# Designing a minibinder for ester cyclase

An arginine on a loop, flanked by another arginine and an isoleucine, is the landmark of this site on ester cyclase from Pseudomonadota. Beside the loop, a helical stretch presents small and nonpolar residues, followed by charged ones.

Target sequence: MTGADLPTLYRSYIACLNARDWANLDSFVHAEAHHNGRRIGLAGYRAMLEKDCEEIPDLHFDIRLLVCDPPRIASRLQFDCSPKGTFLGLPVNGRKVSFAENVFYEFRDERIASVWSVIDKAAIEAQLVGDSSNSAAPEQARQSP

Starting minibinder, 68 residues: IDLKLMERYRRNMRKILKGESEEKKKKVLNKLEEKFKEAKTNEDLIDAAAEVFYRYASEESYDILMGN

Co-folded model of the target and the binder:
């Protein structure tokens, strides 16, 4: 993989997520992966994604901007989905929301070793203000896939 | 394997699960114990705790898991 097209590897990773191919996640995610400064490992990374997909059944990762400077990628992901309950502390409750996530990745051994993720929560909140608000919210889920 | 680290993760996971049903508490803590049995290094303990945490808890509770 050394000298391989890192953007092609990243697009394959996103395809793996969209296919829910958790058995193959170890091809893309380092065993000692860190997420937002926390070591969660491959198992923690998989568990996070599985929970995200359970809570957001229509979750789809759409690459809108991709910048590559090996061993790093910056990606802007678009989501148009319907979280079943509380998402990021917001009572989405099955409403369809549109938001972006900006993500920096650092790769090691042709696998994601570190992820720094920010989700545009304000965009979601603004969409909920335009709709009926809910009185209570469950605990906040994942910020990043 | 650091037994104090194991006990710290057990204690902290119980704090995170406070307010959950007894059924959920038992399910989650049993999963943690299963992963602890498979652990060979202290790094395996960290990964086990993170895996169970990210399946069953919100990210905002992570500092509780790791900090106490």
């Amino acid at each position: 993989m050394t000298g391989a097209d890192l953007p092609t590897l990243y697009r394959s990773y996103i395809a793996c997520l969209n296919a829910r191919d958790w058995a193959n996640l170890d091809s893309f995610v380092h065993a000692e992966a860190h997420h937002n400064g926390r070591r969660i490992g491959l198992a923690g990374y998989r568990a996070m994604l599985e929970k995200d997909c359970e809570e957001i059944p229509d979750l789809h990762f759409d690459i809108r901007l991709l910048v590559c400077d090996p061993p790093r990628i910056a990606s802007r992901l678009q989501f148009d989905c319907s979280p079943k309950g509380t998402f990021l502390g917001l009572p989405v409750n099955g409403r369809k929301v549109s938001f972006a996530e900006n993500v920096f990745y650092e790769f090691r051994d042709e696998r994601i070793a570190s992820v720094w993720s920010v989700i545009d929560k304000a965009a979601i909140e603004a969409q909920l203000v335009g709709d009926s608000s809910n009185s209570a919210a469950p605990e906040q889920a994942r910020q990043s896939p | 394997i650091d037994l104090k680290l194991m006990e710290r993760y057990r204690r902290n996971m119980r704090k995170i699960l406070k307010g959950e049903s007894e059924e959920k508490k038992k399910k989650v803590l049993n999963k943690l114990e299963e992963k602890f049995k498979e652990a060979k290094t202290n790094e395996d303990l960290i990964d086990a705790a993170a895996e169970v945490f990210y399946r069953y808890a919100s990210e905002e509770s992570y500092d509780i898991l790791m900090g106490n």

Every structure and binding outcome here is computed, and none comes from a measurement.

In the starting model, the binder's third helix runs across the site. Its Glu43 and Asp47 form salt bridges with target Arg39, while its Ala50, Glu51 and Tyr54 cover target Ile40, Ala43 and Met48. Binder Arg55 pairs with target Glu54, and the following loop and fourth helix reach target Arg38.

Each design adds a mutation to the reference, the best design so far. A mutation is carried forward only if it improves predicted binding.

## Around the target's arginines

Problem: What does E59K do in the loop after the binder's third helix?

Solution: Predicted affinity is lower. Binder Glu59 forms a salt bridge with target Arg38, and lysine would put like charges together. Repulsion is only an inference, since the mutant cannot be placed reliably on the target.

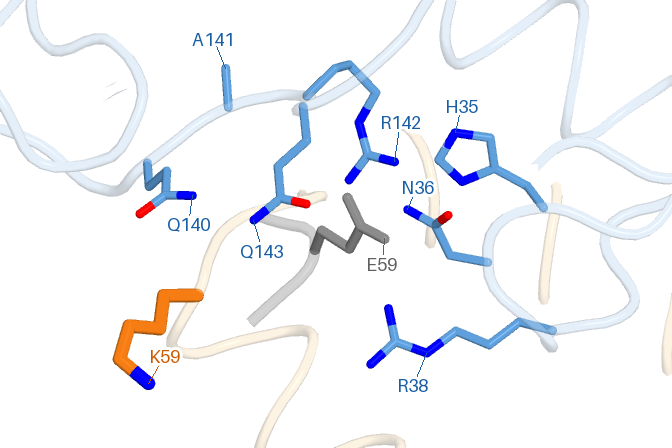
E59K overlaid on the reference pose near target His35 and Arg38, with the old side chain gray, the new one orange and target residues blue. Here and below, any dashes link polar atoms that lie close in one sampled model; the description keeps to bonds found in a majority of the models.

Problem: How does E43K, in the third helix, fare?

Solution: The calculation disfavors it. Binder Glu43 lies against target Arg39 and pairs with its charge. Lysine cannot supply that pairing, which may be why this design finds no dependable binding arrangement.

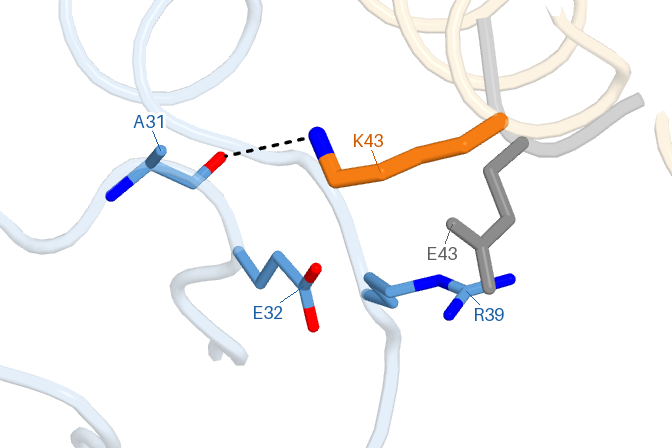
E43K with target Glu32 and Arg39.

Problem: What follows when Y62A removes a ring from the fourth helix?

Solution: The design is predicted to bind worse. Binder Tyr62 rests against target Arg38 and hydrogen-bonds to the backbone of target Arg39. Alanine is probably too short for either role, though its position is uncertain.

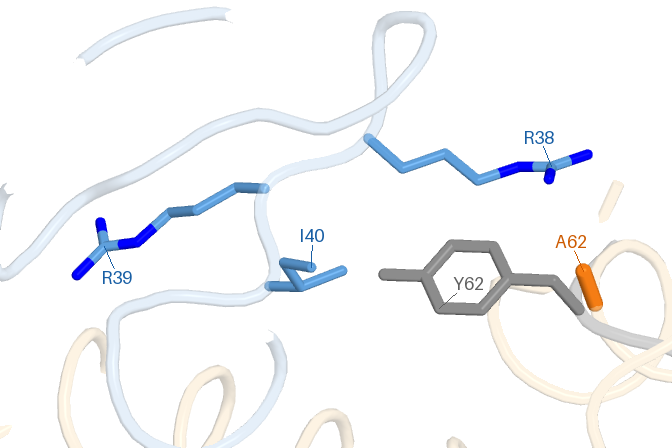
Y62A overlaid on the reference pose beside target Arg38, Arg39 and Ile40.

Problem: What is the effect of a long, neutral side chain, E43M?

Solution: The predicted effect is negative. Methionine could in principle lie along target Arg39 as glutamate does, but it cannot form the salt bridge. No reliable complex emerges, suggesting that length alone is insufficient.

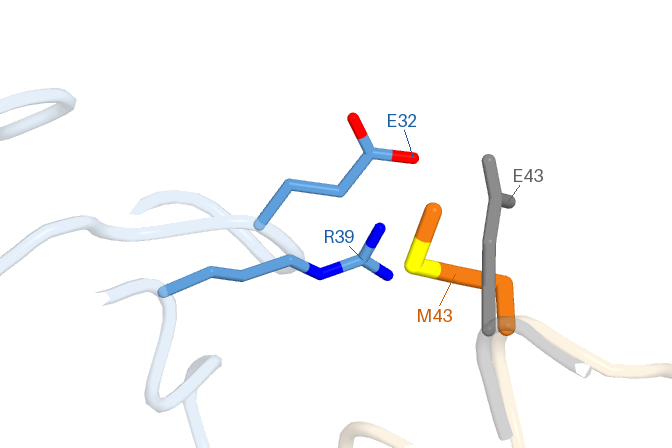
E43M overlaid on the reference pose near target Glu32 and Arg39.

## Along the binder's third helix

Problem: How does Y54V, a smaller nonpolar residue, compare?

Solution: Predicted binding is weaker. Binder Tyr54 spans target Ile40 and Met48, a patch that short, branched valine probably cannot cover. The mutant's placement is too uncertain to confirm this.

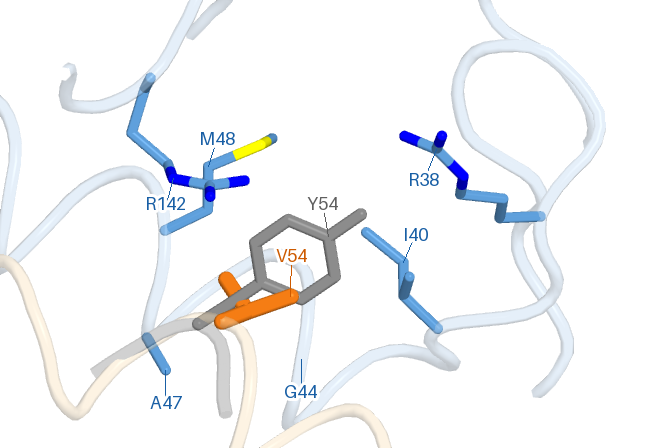
Y54V overlaid on the reference pose with target Ile40, Gly44 and Met48.

Problem: What does Y56R do by trading a ring for a charge?

Solution: It lowers predicted affinity and leaves the binder without a settled position. Binder Tyr56 has no consistent contact with the target, so the contacts do not explain the loss.

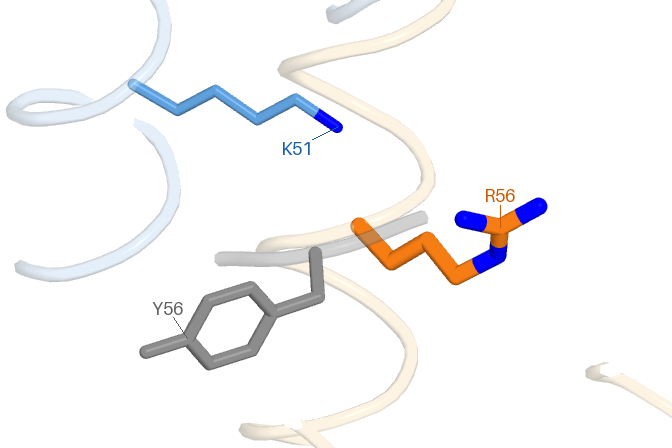
Y56R overlaid on the reference pose near target Lys51.

Problem: How does a small polar residue, E43S, perform?

Solution: This design is disfavored. Serine has neither the reach nor the charge with which binder Glu43 engages target Arg39. That is a plausible cause, although the new contacts are unresolved.

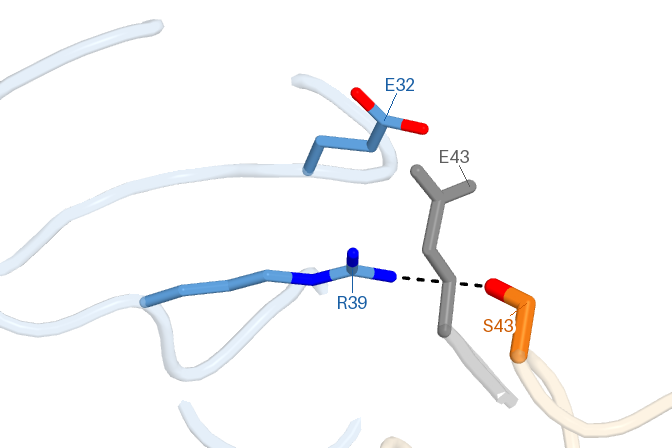
E43S beside target Glu32 and Arg39.

Problem: What happens with R55Y, near the end of the helix?

Solution: The binder is predicted to bind worse. Its Arg55 makes a salt bridge with target Glu54, which neutral tyrosine cannot reproduce. The model offers no trustworthy view of where the ring goes instead.

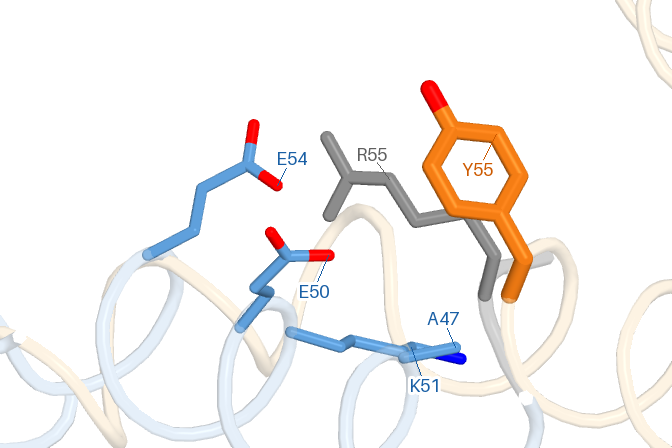
R55Y overlaid on the reference pose with target Ala47, Lys51 and Glu54.

## The charged flanks and their surroundings

Problem: What does a large aromatic residue, E59W, do in the binder's loop?

Solution: Predicted affinity falls, and the docking becomes uncertain. Tryptophan can stack against arginine, but here it apparently does not replace the salt bridge from binder Glu59 to target Arg38.

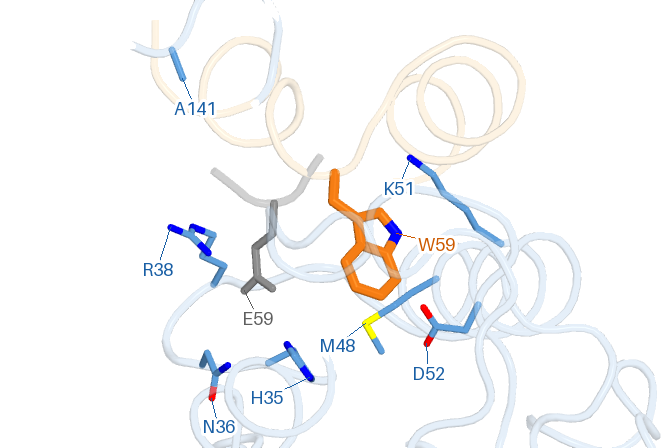
E59W among target His35, Arg38, Met48 and Lys51.

Problem: How does E43R in the third helix compare?

Solution: Its predicted effect is negative, with no well-defined complex. The mutation replaces the acidic partner of target Arg39 with another arginine. Lysine, methionine, serine and arginine all lose here, pointing to the missing negative charge as the shared cause.

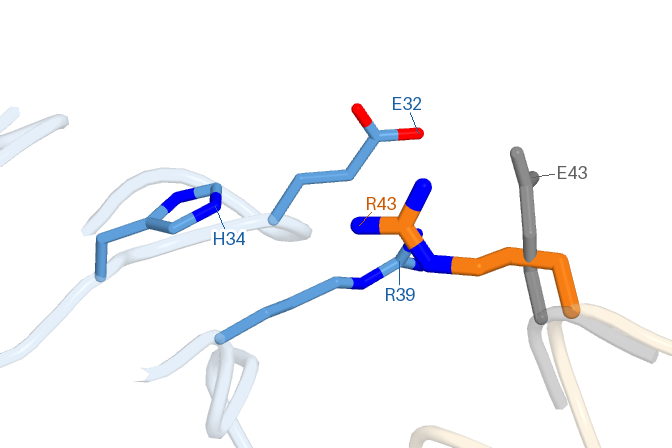
E43R overlaid on the reference pose near target Glu32, His34 and Arg39.

Problem: What comes of Y62Q, which keeps a polar group in the fourth helix?

Solution: Predicted binding weakens. Glutamine can form hydrogen bonds, but lacks the flat ring that binder Tyr62 offers target Arg38. Together with the alanine result, this suggests that the ring matters, though neither mutant is placed reliably.

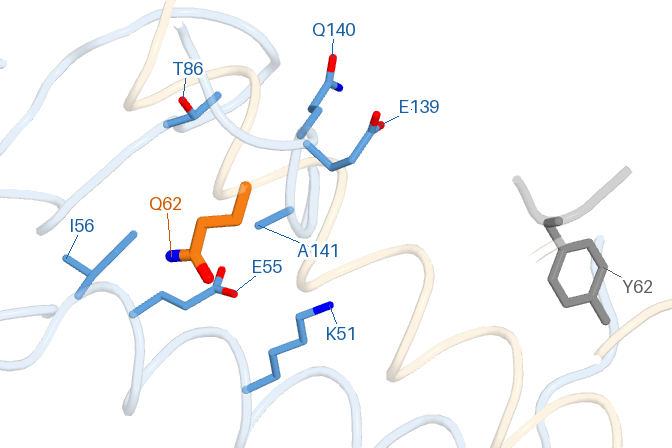
Y62Q overlaid on the reference pose, with target Lys51, Glu55 and Ile56 drawn.

Problem: How does R55H fare in the third helix?

Solution: It is disfavored by the calculation, and its contacts cannot be assigned. Histidine is shorter than arginine and mostly uncharged at neutral pH, so it probably forfeits the salt bridge to target Glu54.

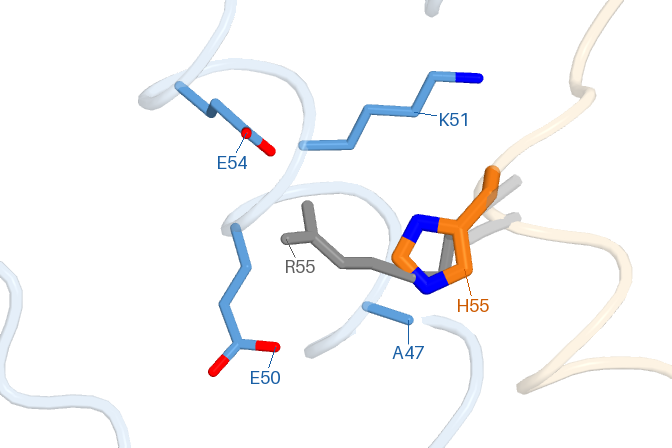
R55H overlaid on the reference pose with target Ala47, Glu50 and Glu54.

Problem: What does F53P do within the same helix?

Solution: Predicted affinity is about the same, and the reference stays. Binder Phe53 makes no steady contact with the target, so there may be little to lose. Still, proline tends to disrupt helices and this design's placement is doubtful, so the tie does not show that it is harmless.

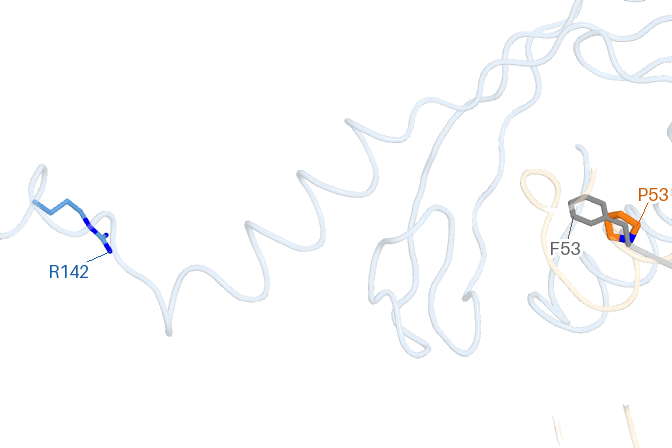
F53P with target Arg142.

Problem: What is the effect of D63Q, which removes a charge from the fourth helix?

Solution: The design is predicted to bind worse and has no clear orientation on the target. Binder Asp63 only grazes target Arg38. A longer-range attraction may be lost, but so light a contact does not settle the cause.

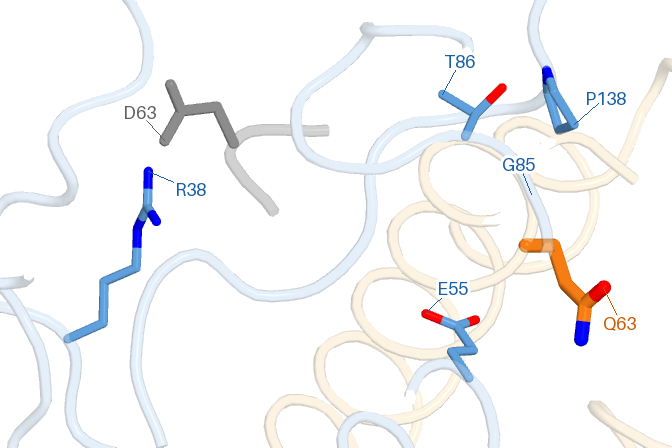
D63Q overlaid on the reference pose, with target Arg38, Glu55 and Thr86 drawn.

## The target's helical face and the adjoining loop

Problem: What does S58D do in the binder's loop?

Solution: Predicted affinity is higher, and this design becomes the reference. Binder Ser58 only brushes target Lys51 and Gln140, whereas Asp58 forms a salt bridge with Lys51. Binder Arg55 also settles against target Ala47, while binder Tyr62 loses its hydrogen bond to the target backbone. The gains apparently outweigh that loss.

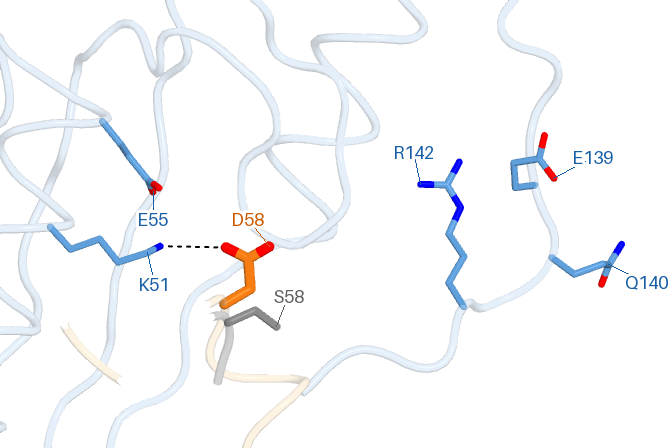
S58D near target Lys51, Glu55 and Gln140.

Problem: With S58D in place, how does A50L in the third helix fare?

Solution: Predicted binding is far stronger, so A50L joins the reference. Binder Ala50 makes only glancing contact with target Arg39 and Ile40 in the S58D design, while leucine nestles against both, probably filling spare space. The binder also recovers the Glu43 salt bridge to target Arg39 and the Tyr62 hydrogen bond to that residue's backbone.

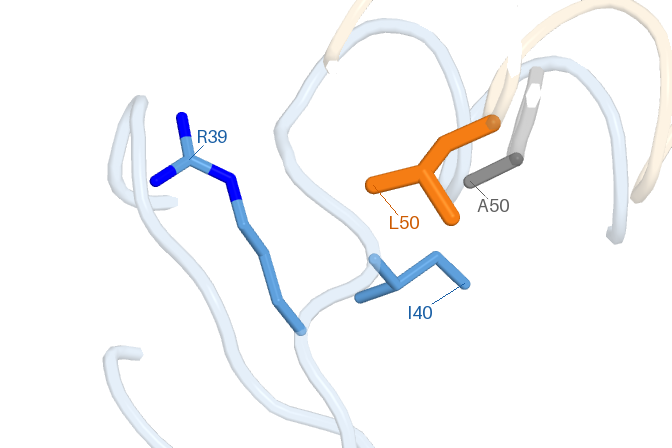
A50L beside target Arg39 and Ile40.

Problem: What does the charge reversal R55E do to the S58D/A50L reference?

Solution: The predicted effect is strongly negative. Binder Arg55 lies across target Ala47 and pairs with target Glu54, whereas glutamate merely skims target Ala47 and Lys51. Binder Asp58 also loses its bridge to Lys51, and new contact between binder Tyr62 and target Arg39 does not compensate. All three replacements at this position suggest that a long, positive side chain is needed.

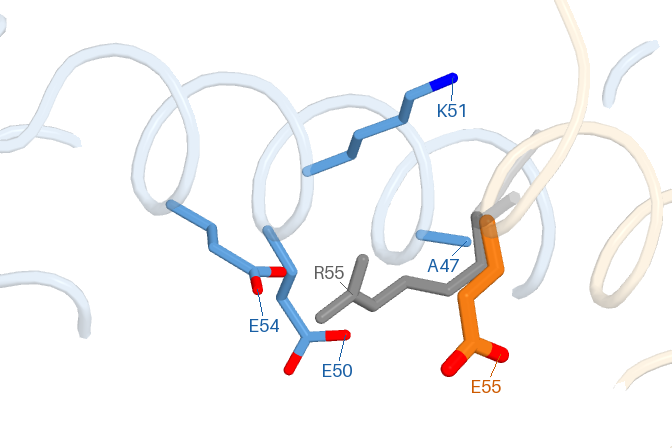
R55E with target Ala47, Glu50, Lys51 and Glu54.

Problem: What happens when L50W enlarges binder position 50 further?

Solution: Predicted affinity is far lower, with no dependable bound arrangement. Leucine fits against target Arg39 and Ile40, where tryptophan's rigid double ring is probably too bulky.

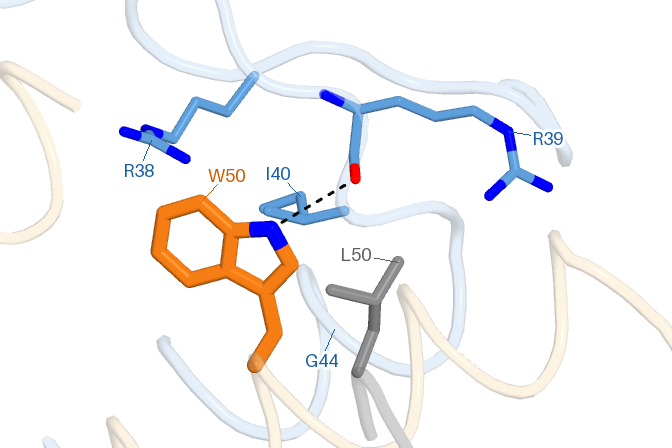
L50W among target Arg38, Arg39, Ile40 and Gly44.

Problem: How does A57L, just after the third helix, compare?

Solution: It is predicted to bind better and is carried forward. Alanine and leucine both make only faint contact with target Lys51, so the contacts leave this gain unexplained.

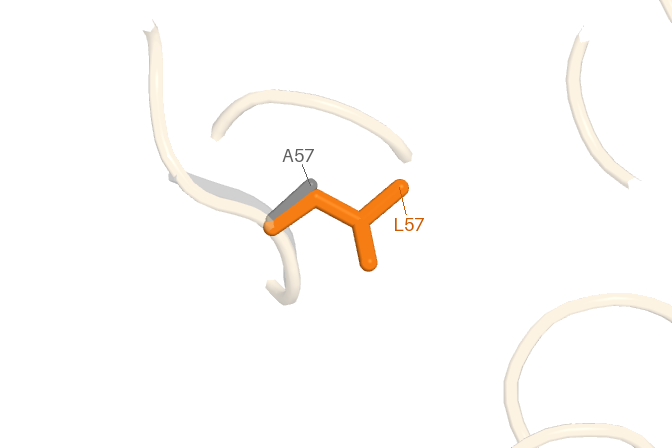
A57L, with no target residue close enough to be drawn.

## The whole interface

The best design carries A50L/A57L/S58D and is predicted to bind far better than the start, with a confidently modelled interface.

Its sequence: IDLKLMERYRRNMRKILKGESEEKKKKVLNKLEEKFKEAKTNEDLIDAALEVFYRYLDEESYDILMGN

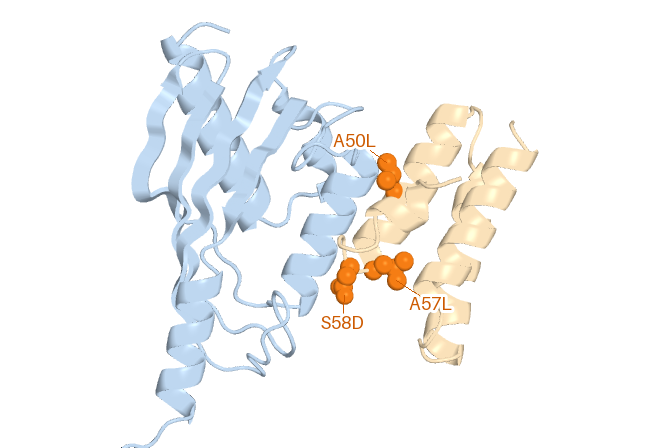
The whole complex, with the target pale blue, the binder pale orange and the A50L/A57L/S58D side chains as orange spheres.

The predictions favor a nonpolar center of well-matched size. Leucine at binder position 50 fits target Arg39 and Ile40 better than alanine or tryptophan. Binder Tyr54 covers target Ile40, Gly44 and Met48, while binder Tyr62 lies against both loop arginines and hydrogen-bonds to the target backbone. Binder Ile46 and Glu51 add contact with target Arg39 and Ala43, respectively. Leucine is also favored at binder position 57, for reasons that remain unclear.

Around that center, the predictions favor complementary charges: binder Asp47 with target Arg39, binder Asp63 with target Arg38, binder Asp58 with target Lys51, and binder Arg55 with target Glu54. Glutamate is preferred to every replacement tried at binder positions 43 and 59, although neither keeps its salt bridge in the best design, where Glu59 reaches target Arg38 through a backbone hydrogen bond.

The calculation argues against reversing or removing the charges tested, shrinking the tyrosines at binder positions 54 and 62, replacing binder Tyr56 with arginine, or putting a residue as bulky as tryptophan at binder position 50.